# Variants of a minibinder against Campylobacter ArdA

A cysteine, flanked on its helix by a glutamate and a tyrosine, marked the binding site on the Campylobacter antirestriction protein ArdA. Beside it lay hydrophobic side chains, acidic groups and a short strand.

Target sequence: MLDIGAVCIASWGSYNTCNETEATLGVWVDFNDFEELSEIEEHLKNRHGFDIDGIDEELFIIDDDNGLYPYDADLASAWERYEILKNIDINILKILSDSENIRSMDLDELEKIGDNYIFYSDYTFYDYSVEIFKECYEKEIPDNLKAYIDYDAFARDLGFSCHYIESSDGLLIECA

Starting 77-residue minibinder: SSEEIVERFEDLAEEILDLIAEASRNGPDFPASQKIMRKMNILGFFAALLADSVDDPEVFDRVQAEVEEEWDRLKAQ

Computed backbone of the complex, before any changes:
Amino acid sequence: MLDIGAVCIASWGSYNTCNETEATLGVWVDFNDFEELSEIEEHLKNRHGFDIDGIDEELFIIDDDNGLYPYDADLASAWERYEILKNIDINILKILSDSENIRSMDLDELEKIGDNYIFYSDYTFYDYSVEIFKECYEKEIPDNLKAYIDYDAFARDLGFSCHYIESSDGLLIECA
Amino acid sequence: SSEEIVERFEDLAEEILDLIAEASRNGPDFPASQKIMRKMNILGFFAALLADSVDDPEVFDRVQAEVEEEWDRLKAQ
């Protein structure tokens, strides 16, 4: 199960000086538990001893389990990114996170994911290719010849010009 | 025939326009938007795959522009 809010937050001040506090190697939080960035900072200060007004003022994402955040992103930037991610279909994010392409996307690219990808639940690229063939060509072919259509050949040819990702959950098609 | 291919293309485009109009009236949600996008993608492949089979493929461009304009209006809502 993909948890888009699960991140580990450390501070540069403690990390760079090897302090013996939780801020050095980080504390796991879930962005889903908070409504604003300031609540995260208060949580870290009050529950985990971060010196937010001092040595721990520069917070960053040292790790995540989801593949959705740039390595070492500052906390404010990561929160802004989360605000975009939470509005994207989880099925699309689940497939894209496995490719690590999400980490490299800027915020403009993330905002366009819903416009750039179409998710087909439980489809293979073959299933998609059959659907395309039927919409485009089926009425051109006499009924007695339809059983001879080589859908495997069509799918292979379509695959050279179509950007897609197959997964166990379904198919992503990248819109042109 | 060229005329039959264009008619089928226009029928698919009209179906998409009907879905856009329905989504505009009801307030679009993600499933409705994805359904529209799926059919628009099919329309694009139809145009690309059959352009050489029609007398005036520029009709595909004009019809697609109409659909895209209505889709853009829905997204701005």

All structures and binding outcomes here were computed, and none was measured. Each variant was made from the best design so far and compared with it. Replacements always refer to the binder, and the residues they contact belong to the target.

## Arg8Ile, Asn41Leu and Phe46Arg

Arg8, on the binder's first helix, hydrogen-bonded to the backbone of Glu135 and Cys136, lay against Lys139 and formed a salt bridge with Glu140. On the second helix, Asn41 touched Ile118 and hydrogen-bonded to Tyr128, while Phe46 rested on Glu135 and Cys136. Predicted recognition of the target was far poorer than in the starting design. No reliable pose emerged, and lost polar bonds could not be separated from lost aromatic packing.

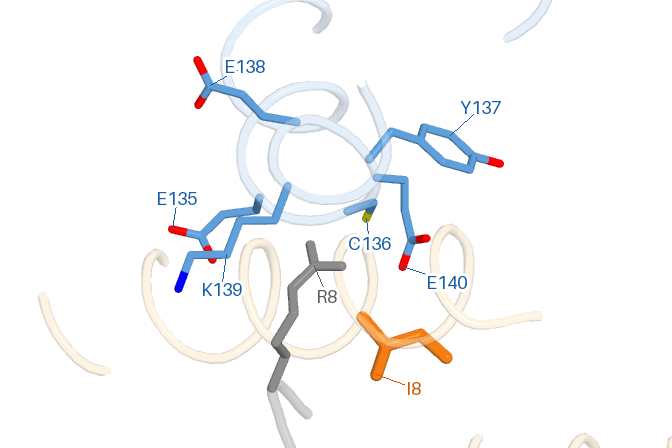
Arg8Ile laid onto the earlier pose near target Glu135, Cys136 and Glu140, with the old side chain gray, the new one orange and target residues blue. Only one of the repeated predictions is pictured each time, with dashes for its possible hydrogen bonds; a bond that most other predictions lack is treated as absent in the text.

## Gln34Ile

Gln34, on the second helix, hydrogen-bonded to the strand backbone at Tyr117 and Phe119. The replacement was likely a major setback. The model could not place the binder with confidence, perhaps because isoleucine cannot satisfy exposed backbone groups.

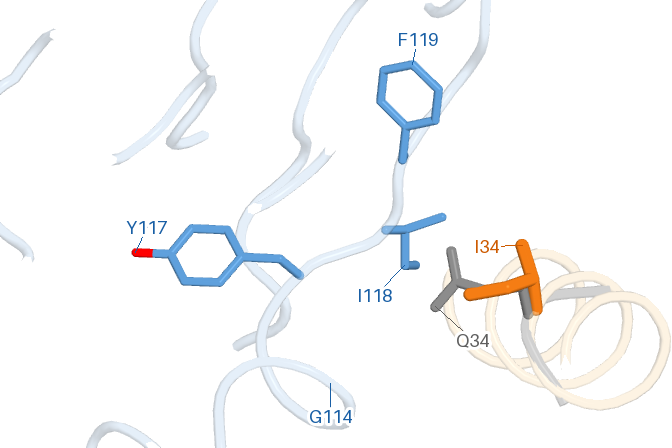
Gln34Ile laid onto the earlier pose beside target Tyr117, Ile118 and Phe119.

## Phe46Asn

Phe46 covered Glu135 and Cys136 on the target helix. The variant's predicted affinity came out far behind, with no dependable pose. A small polar amide was probably a poor cover for the cysteine.

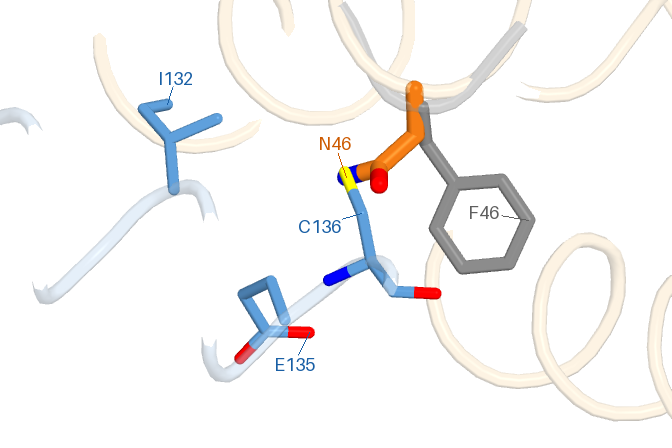
Phe46Asn laid onto the earlier pose near target Ile132, Glu135 and Cys136.

## Met37Val

Met37 reached from the second helix to Asp115 and Ile118. Valine tended to worsen modelled binding severely and left the pose uncertain. Its short, branched side chain probably could not span the gap, and it is also less suited to a helix.

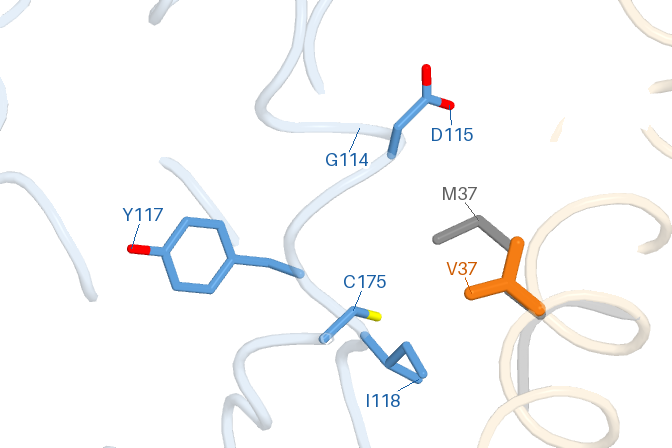
Met37Val laid onto the earlier pose near target Asp115 and Ile118.

## Ile42Ala, Phe46Asn and Leu49Glu

Along the second helix, Ile42 contacted Glu131, Ile132 and Glu135, Phe46 contacted Glu135 and Cys136, and Leu49 contacted Cys136 and Tyr137. Together the replacements sharply reduced predicted affinity, and no convincing complex formed. They stripped away hydrophobic surface, although Phe46Asn alone had already been very damaging.

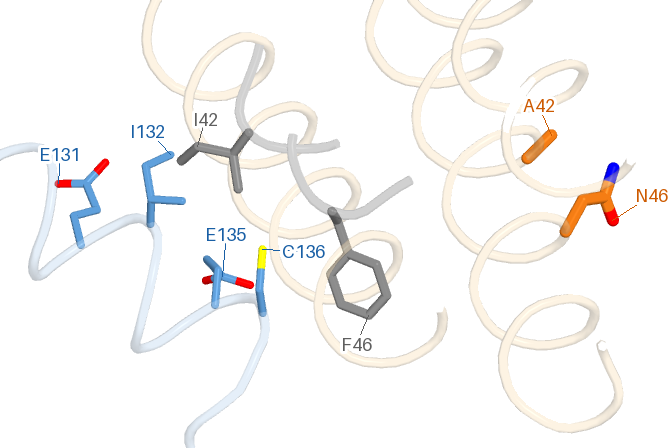
Ile42Ala and Phe46Asn laid onto the earlier pose near target Glu131, Ile132, Glu135 and Cys136.

## Met37Arg

Methionine packed against Asp115 and Ile118 without hydrogen bonding. With arginine, predicted recognition improved, and the replacement was carried forward. Arg37 touched Ile118 and Cys175 and hydrogen-bonded to the Asp115 backbone. Keeping a long side chain while adding a polar tip apparently outweighed the loss of binder Phe45's contacts with Tyr128 and Cys162.

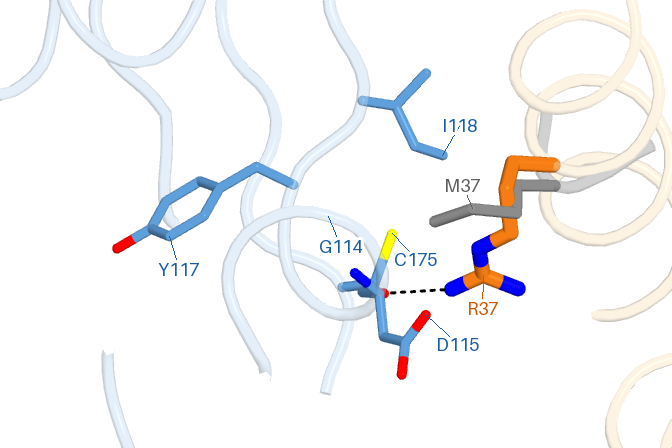
Met37Arg with target Asp115, Ile118 and Cys175.

## Arg38Lys

In the Met37Arg design, neighbouring Arg38 lay on Ile118 and Tyr120, hydrogen-bonded to Tyr123 and formed a salt bridge with Glu131. Lysine was likely an improvement and was kept. It preserved the packing but exchanged both polar interactions for a hydrogen bond to the Phe119 backbone. The smaller amine may have fitted the strand edge better.

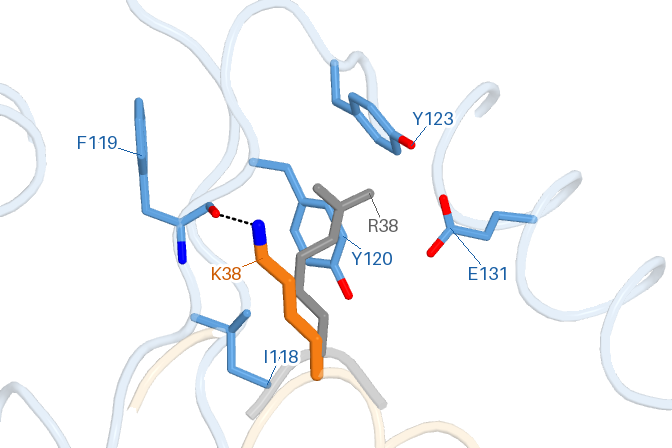
Arg38Lys with target Ile118, Phe119, Tyr120, Tyr123 and Glu131.

## Arg8Glu

Arg8 bonded to the backbone of Glu135 and Cys136, touched Lys139 and paired with Glu140. The computed affinity of this charge reversal came out far behind, without a trustworthy pose. Glutamate cannot donate hydrogen bonds to backbone carbonyls and would probably repel Glu140.

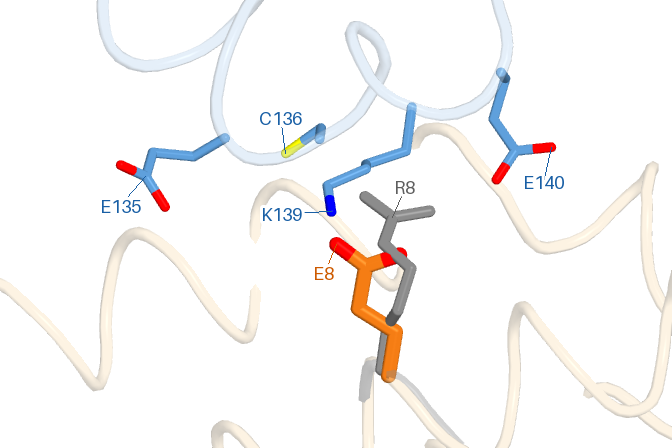
Arg8Glu laid onto the earlier pose near target Glu135, Cys136, Lys139 and Glu140.

## Phe30Asn, Ile42Lys and Phe46Trp

Phe30, early in the second helix, touched Asp89 and Ile92, while Ile42 met Glu135 and Phe46 met Cys136. The combination tended to worsen modelled binding greatly, and its placement was unresolved. Lost hydrophobic packing or crowding by tryptophan could have contributed, but neither was isolated.

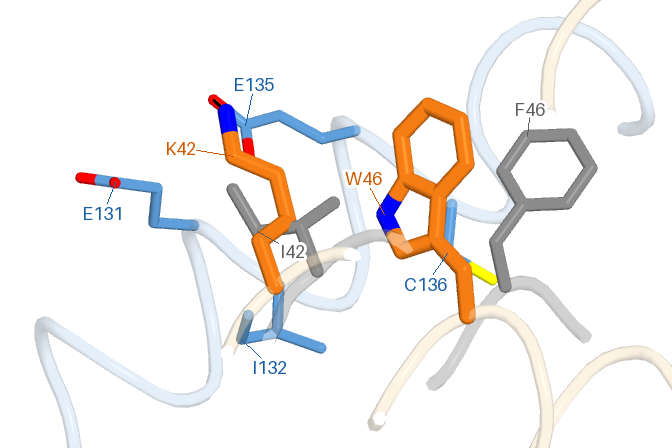
Ile42Lys and Phe46Trp with target Glu131, Ile132, Glu135 and Cys136.

## Arg37Gln, Lys38Tyr and Phe46Thr

Arg37 bonded to the Asp115 backbone and touched Ile118. Lys38 lay on Ile118 and Tyr120 and bonded to the Phe119 backbone, and Phe46 covered Cys136. The variant was strongly affinity-reducing in the prediction and yielded no credible pose. Tyrosine may have crowded the strand, or threonine may have left the cysteine poorly covered.

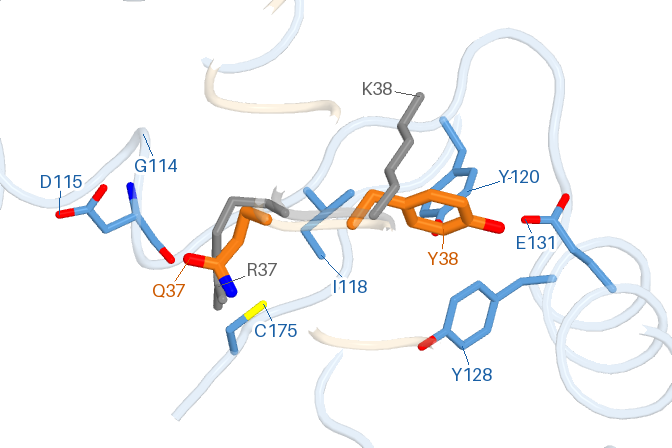
Arg37Gln and Lys38Tyr laid onto the earlier pose near target Asp115, Ile118 and Tyr120.

## Asn41His

Asn41 touched Ile118 and hydrogen-bonded to Tyr128. With histidine, predicted recognition was far poorer. His41 kept both interactions and added packing on Tyr128 and Ile173, and binder Phe45 regained Cys162. Elsewhere, binder Phe30 left Ile92 and binder Gln34 lost its backbone bonds. The rigid ring may have disturbed the helix's seating, but the contacts did not clearly explain so large a drop.

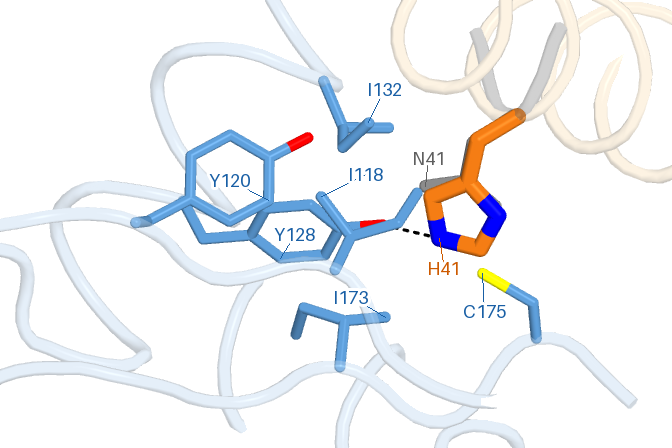
Asn41His with target Ile118, Tyr128 and Ile173.

## Phe46Leu

Phe46 rested on Cys136. Leucine was likely a wash and was not adopted. It still covered the cysteine, suggesting that hydrophobic bulk mattered more than aromaticity. The backbone of binder Ser1 gained a hydrogen bond to Glu140, while binder Leu49 lost Cys136 and binder Leu50 lost Tyr137.

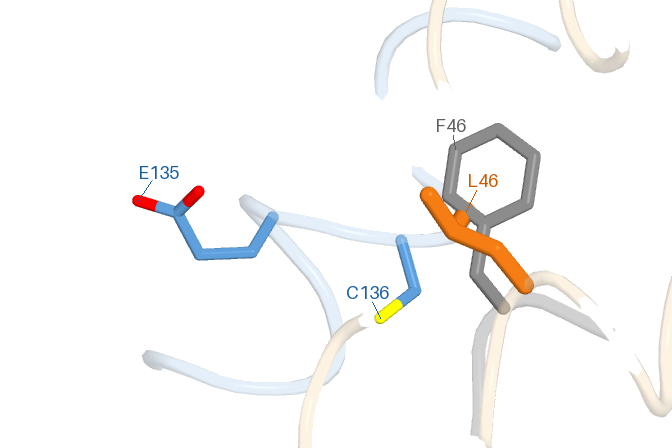
Phe46Leu with target Glu135 and Cys136.

## Asn41Gln, Gly44Lys and Phe45Trp

Asn41 contacted Ile118 and Tyr128, Gly44 had no stable partner, and Phe45 sat against Ile132 and Leu158. The variant's predicted affinity came out ahead, and all three replacements were carried forward.

Trp45 kept the phenylalanine's contacts, extended to Ser161 and Cys162, and hydrogen-bonded to Tyr128. Gln41 retained only Ile118, and Lys44 made no lasting contact. Binder Leu49 gained packing on Phe154 and a backbone hydrogen bond with Tyr137. Fuller packing by the indole was a plausible cause, as was helix stabilization from replacing glycine, but no replacement was tested alone. Binder Phe30 lost Ile92 and binder Gln34 lost its backbone bonds, just as with Asn41His, so those losses were not decisive in themselves.

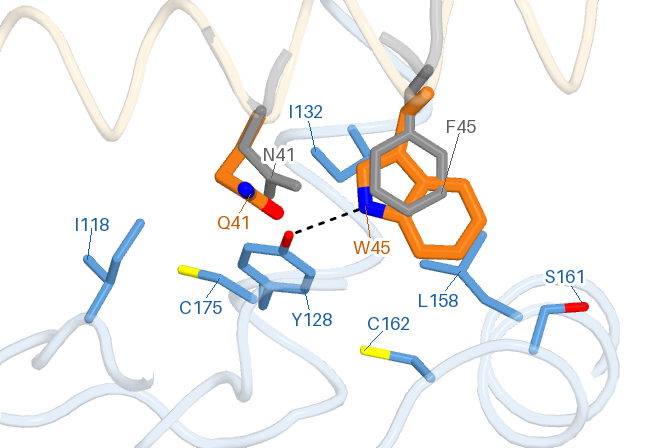
Phe45Trp and Asn41Gln with target Ile118, Tyr128, Ile132, Leu158, Ser161 and Cys162.

## Leu50Asp

Leu50, farther along the second helix, lay against Cys136 and Tyr137. Aspartate tended to worsen predicted binding drastically. It hydrogen-bonded to Tyr137, but the pose shifted: binder Leu49 lost Cys136 and its bond to Tyr137, and binder Arg37 stopped packing on Asp115. The new bond probably could not repay the cost of putting a charge on a hydrophobic patch.

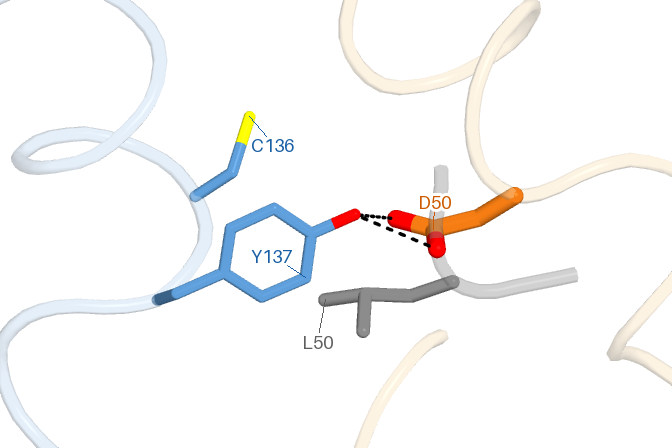
Leu50Asp with target Cys136 and Tyr137.

## Ile5Arg

Ile5, on the first helix, touched Glu140. The replacement was affinity-neutral in the model, so isoleucine stayed. Arg5 added a salt bridge to Glu140, while binder Leu49 lost its backbone bond to Tyr137. Since binder Arg8 already paired with that glutamate, another positive charge may have offered little.

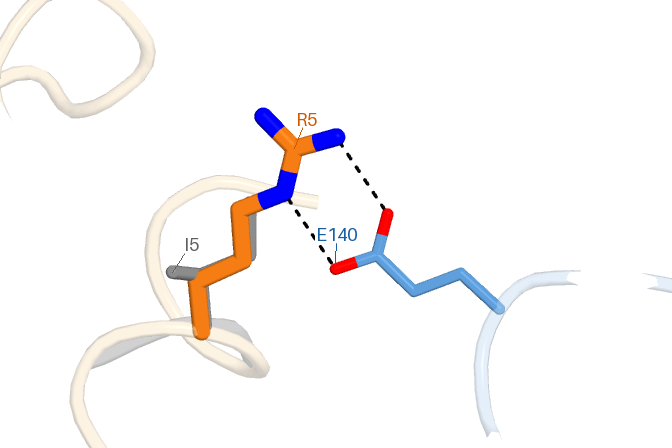
Ile5Arg with target Glu140.

## Asp29Thr, Trp45Leu and Phe46Asn

Asp29, in a binder loop, had no regular target contact. Trp45 bonded to Tyr128 and packed against Ile132, Leu158, Ser161 and Cys162, and Phe46 covered Cys136. Predicted recognition was far poorer than in the best design so far.

Thr29 stayed clear of the target and Asn46 still touched Cys136, but Leu45 reached only Tyr128 and Ile132. Binder Lys38 lost its backbone bond, and binder Leu49 lost Cys136 and Phe154. Shrinking both aromatics probably loosened the interface, though the earlier effect of Phe46Asn left leucine's share unknown.

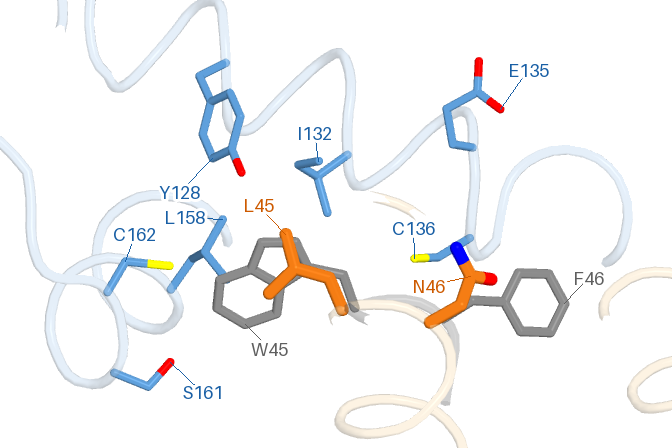
Trp45Leu and Phe46Asn with target Tyr128, Ile132, Cys136, Leu158 and Cys162.

## Arg8Met, Lys38Met and Gln41Phe

Arg8 engaged the Cys136 backbone, Lys139 and Glu140. Lys38 engaged Ile118, Tyr120 and the Phe119 backbone, and Gln41 touched Ile118. The combination was likely a severe setback, with no well-defined pose. It removed positive charge and hydrogen-bond donors facing an acidic target and put a ring at position 41, any of which could have hurt.

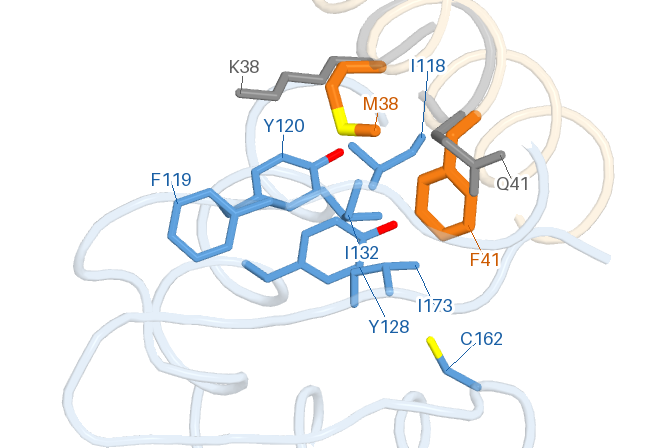
Lys38Met and Gln41Phe laid onto the earlier pose near target Ile118, Phe119, Tyr120 and Tyr128.

## Arg37Gln

Arg37 now bonded to the backbone of Gly114, Asp115 and Tyr117 and packed on Asp115 and Ile118. With glutamine, predicted affinity came out about even, and arginine was retained. Gln37 kept all these contacts except the Tyr117 bond. Binder Gln34 regained its backbone bonds, and binder Phe30 returned to Ile92. Reach and hydrogen bonding therefore seemed more important here than charge.

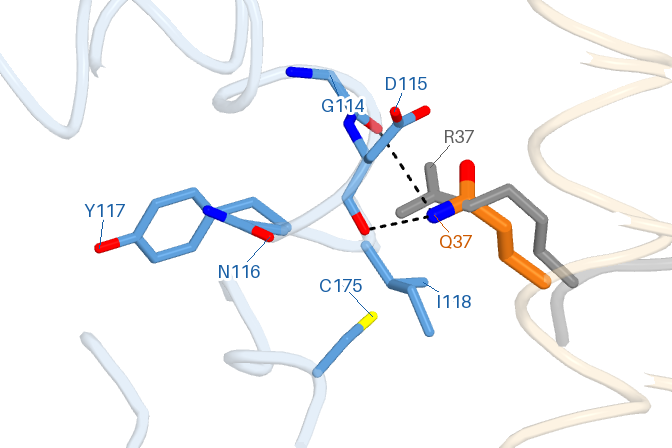
Arg37Gln with target Gly114, Asp115, Tyr117 and Ile118.

## The final design and what ArdA asks of a binder

The best design overall carried Met37Arg, Arg38Lys, Asn41Gln, Gly44Lys and Phe45Trp. Its modelled interface was confident, and it was predicted to bind far better than the starting design.

Final sequence: SSEEIVERFEDLAEEILDLIAEASRNGPDFPASQKIRKKMQILKWFAALLADSVDDPEVFDRVQAEVEEEWDRLKAQ

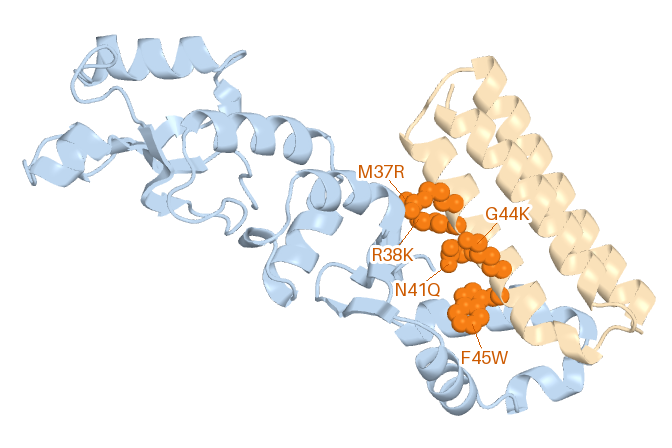
The final complex, with the target pale blue, the binder pale orange and side chains differing from the start as orange spheres.

The predictions favored a second helix with a polar stretch facing the target's strand and a hydrophobic stretch facing its helices. In the polar stretch, binder position 37 suited a long hydrogen-bond donor, arginine or glutamine, and position 38 preferred lysine to arginine. Position 34 fared much better as glutamine than as isoleucine, although its bonds were absent from the final model. Position 41 accommodated an amide, whereas histidine fared badly.

In the hydrophobic stretch, the favored design placed Trp45 among target Tyr128, Ile132, Leu158 and Cys162, though it arrived together with Gln41 and Lys44. Position 46 needed a sizeable nonpolar cover for target Cys136, either phenylalanine or leucine. Binder Ile42 lay against Glu135, and binder Leu49 and Leu50 covered Cys136 and Tyr137. On the first helix, Arg8 supplied a backbone bond and a partner for target Glu140.

The predictions argued against acidic residues at binder positions 8 and 50, a short branched residue at 37 and a small polar one at 46. An extra salt bridge or hydrogen bond did not by itself improve predicted binding, and polar groups seemed most useful where they preserved the packing around them.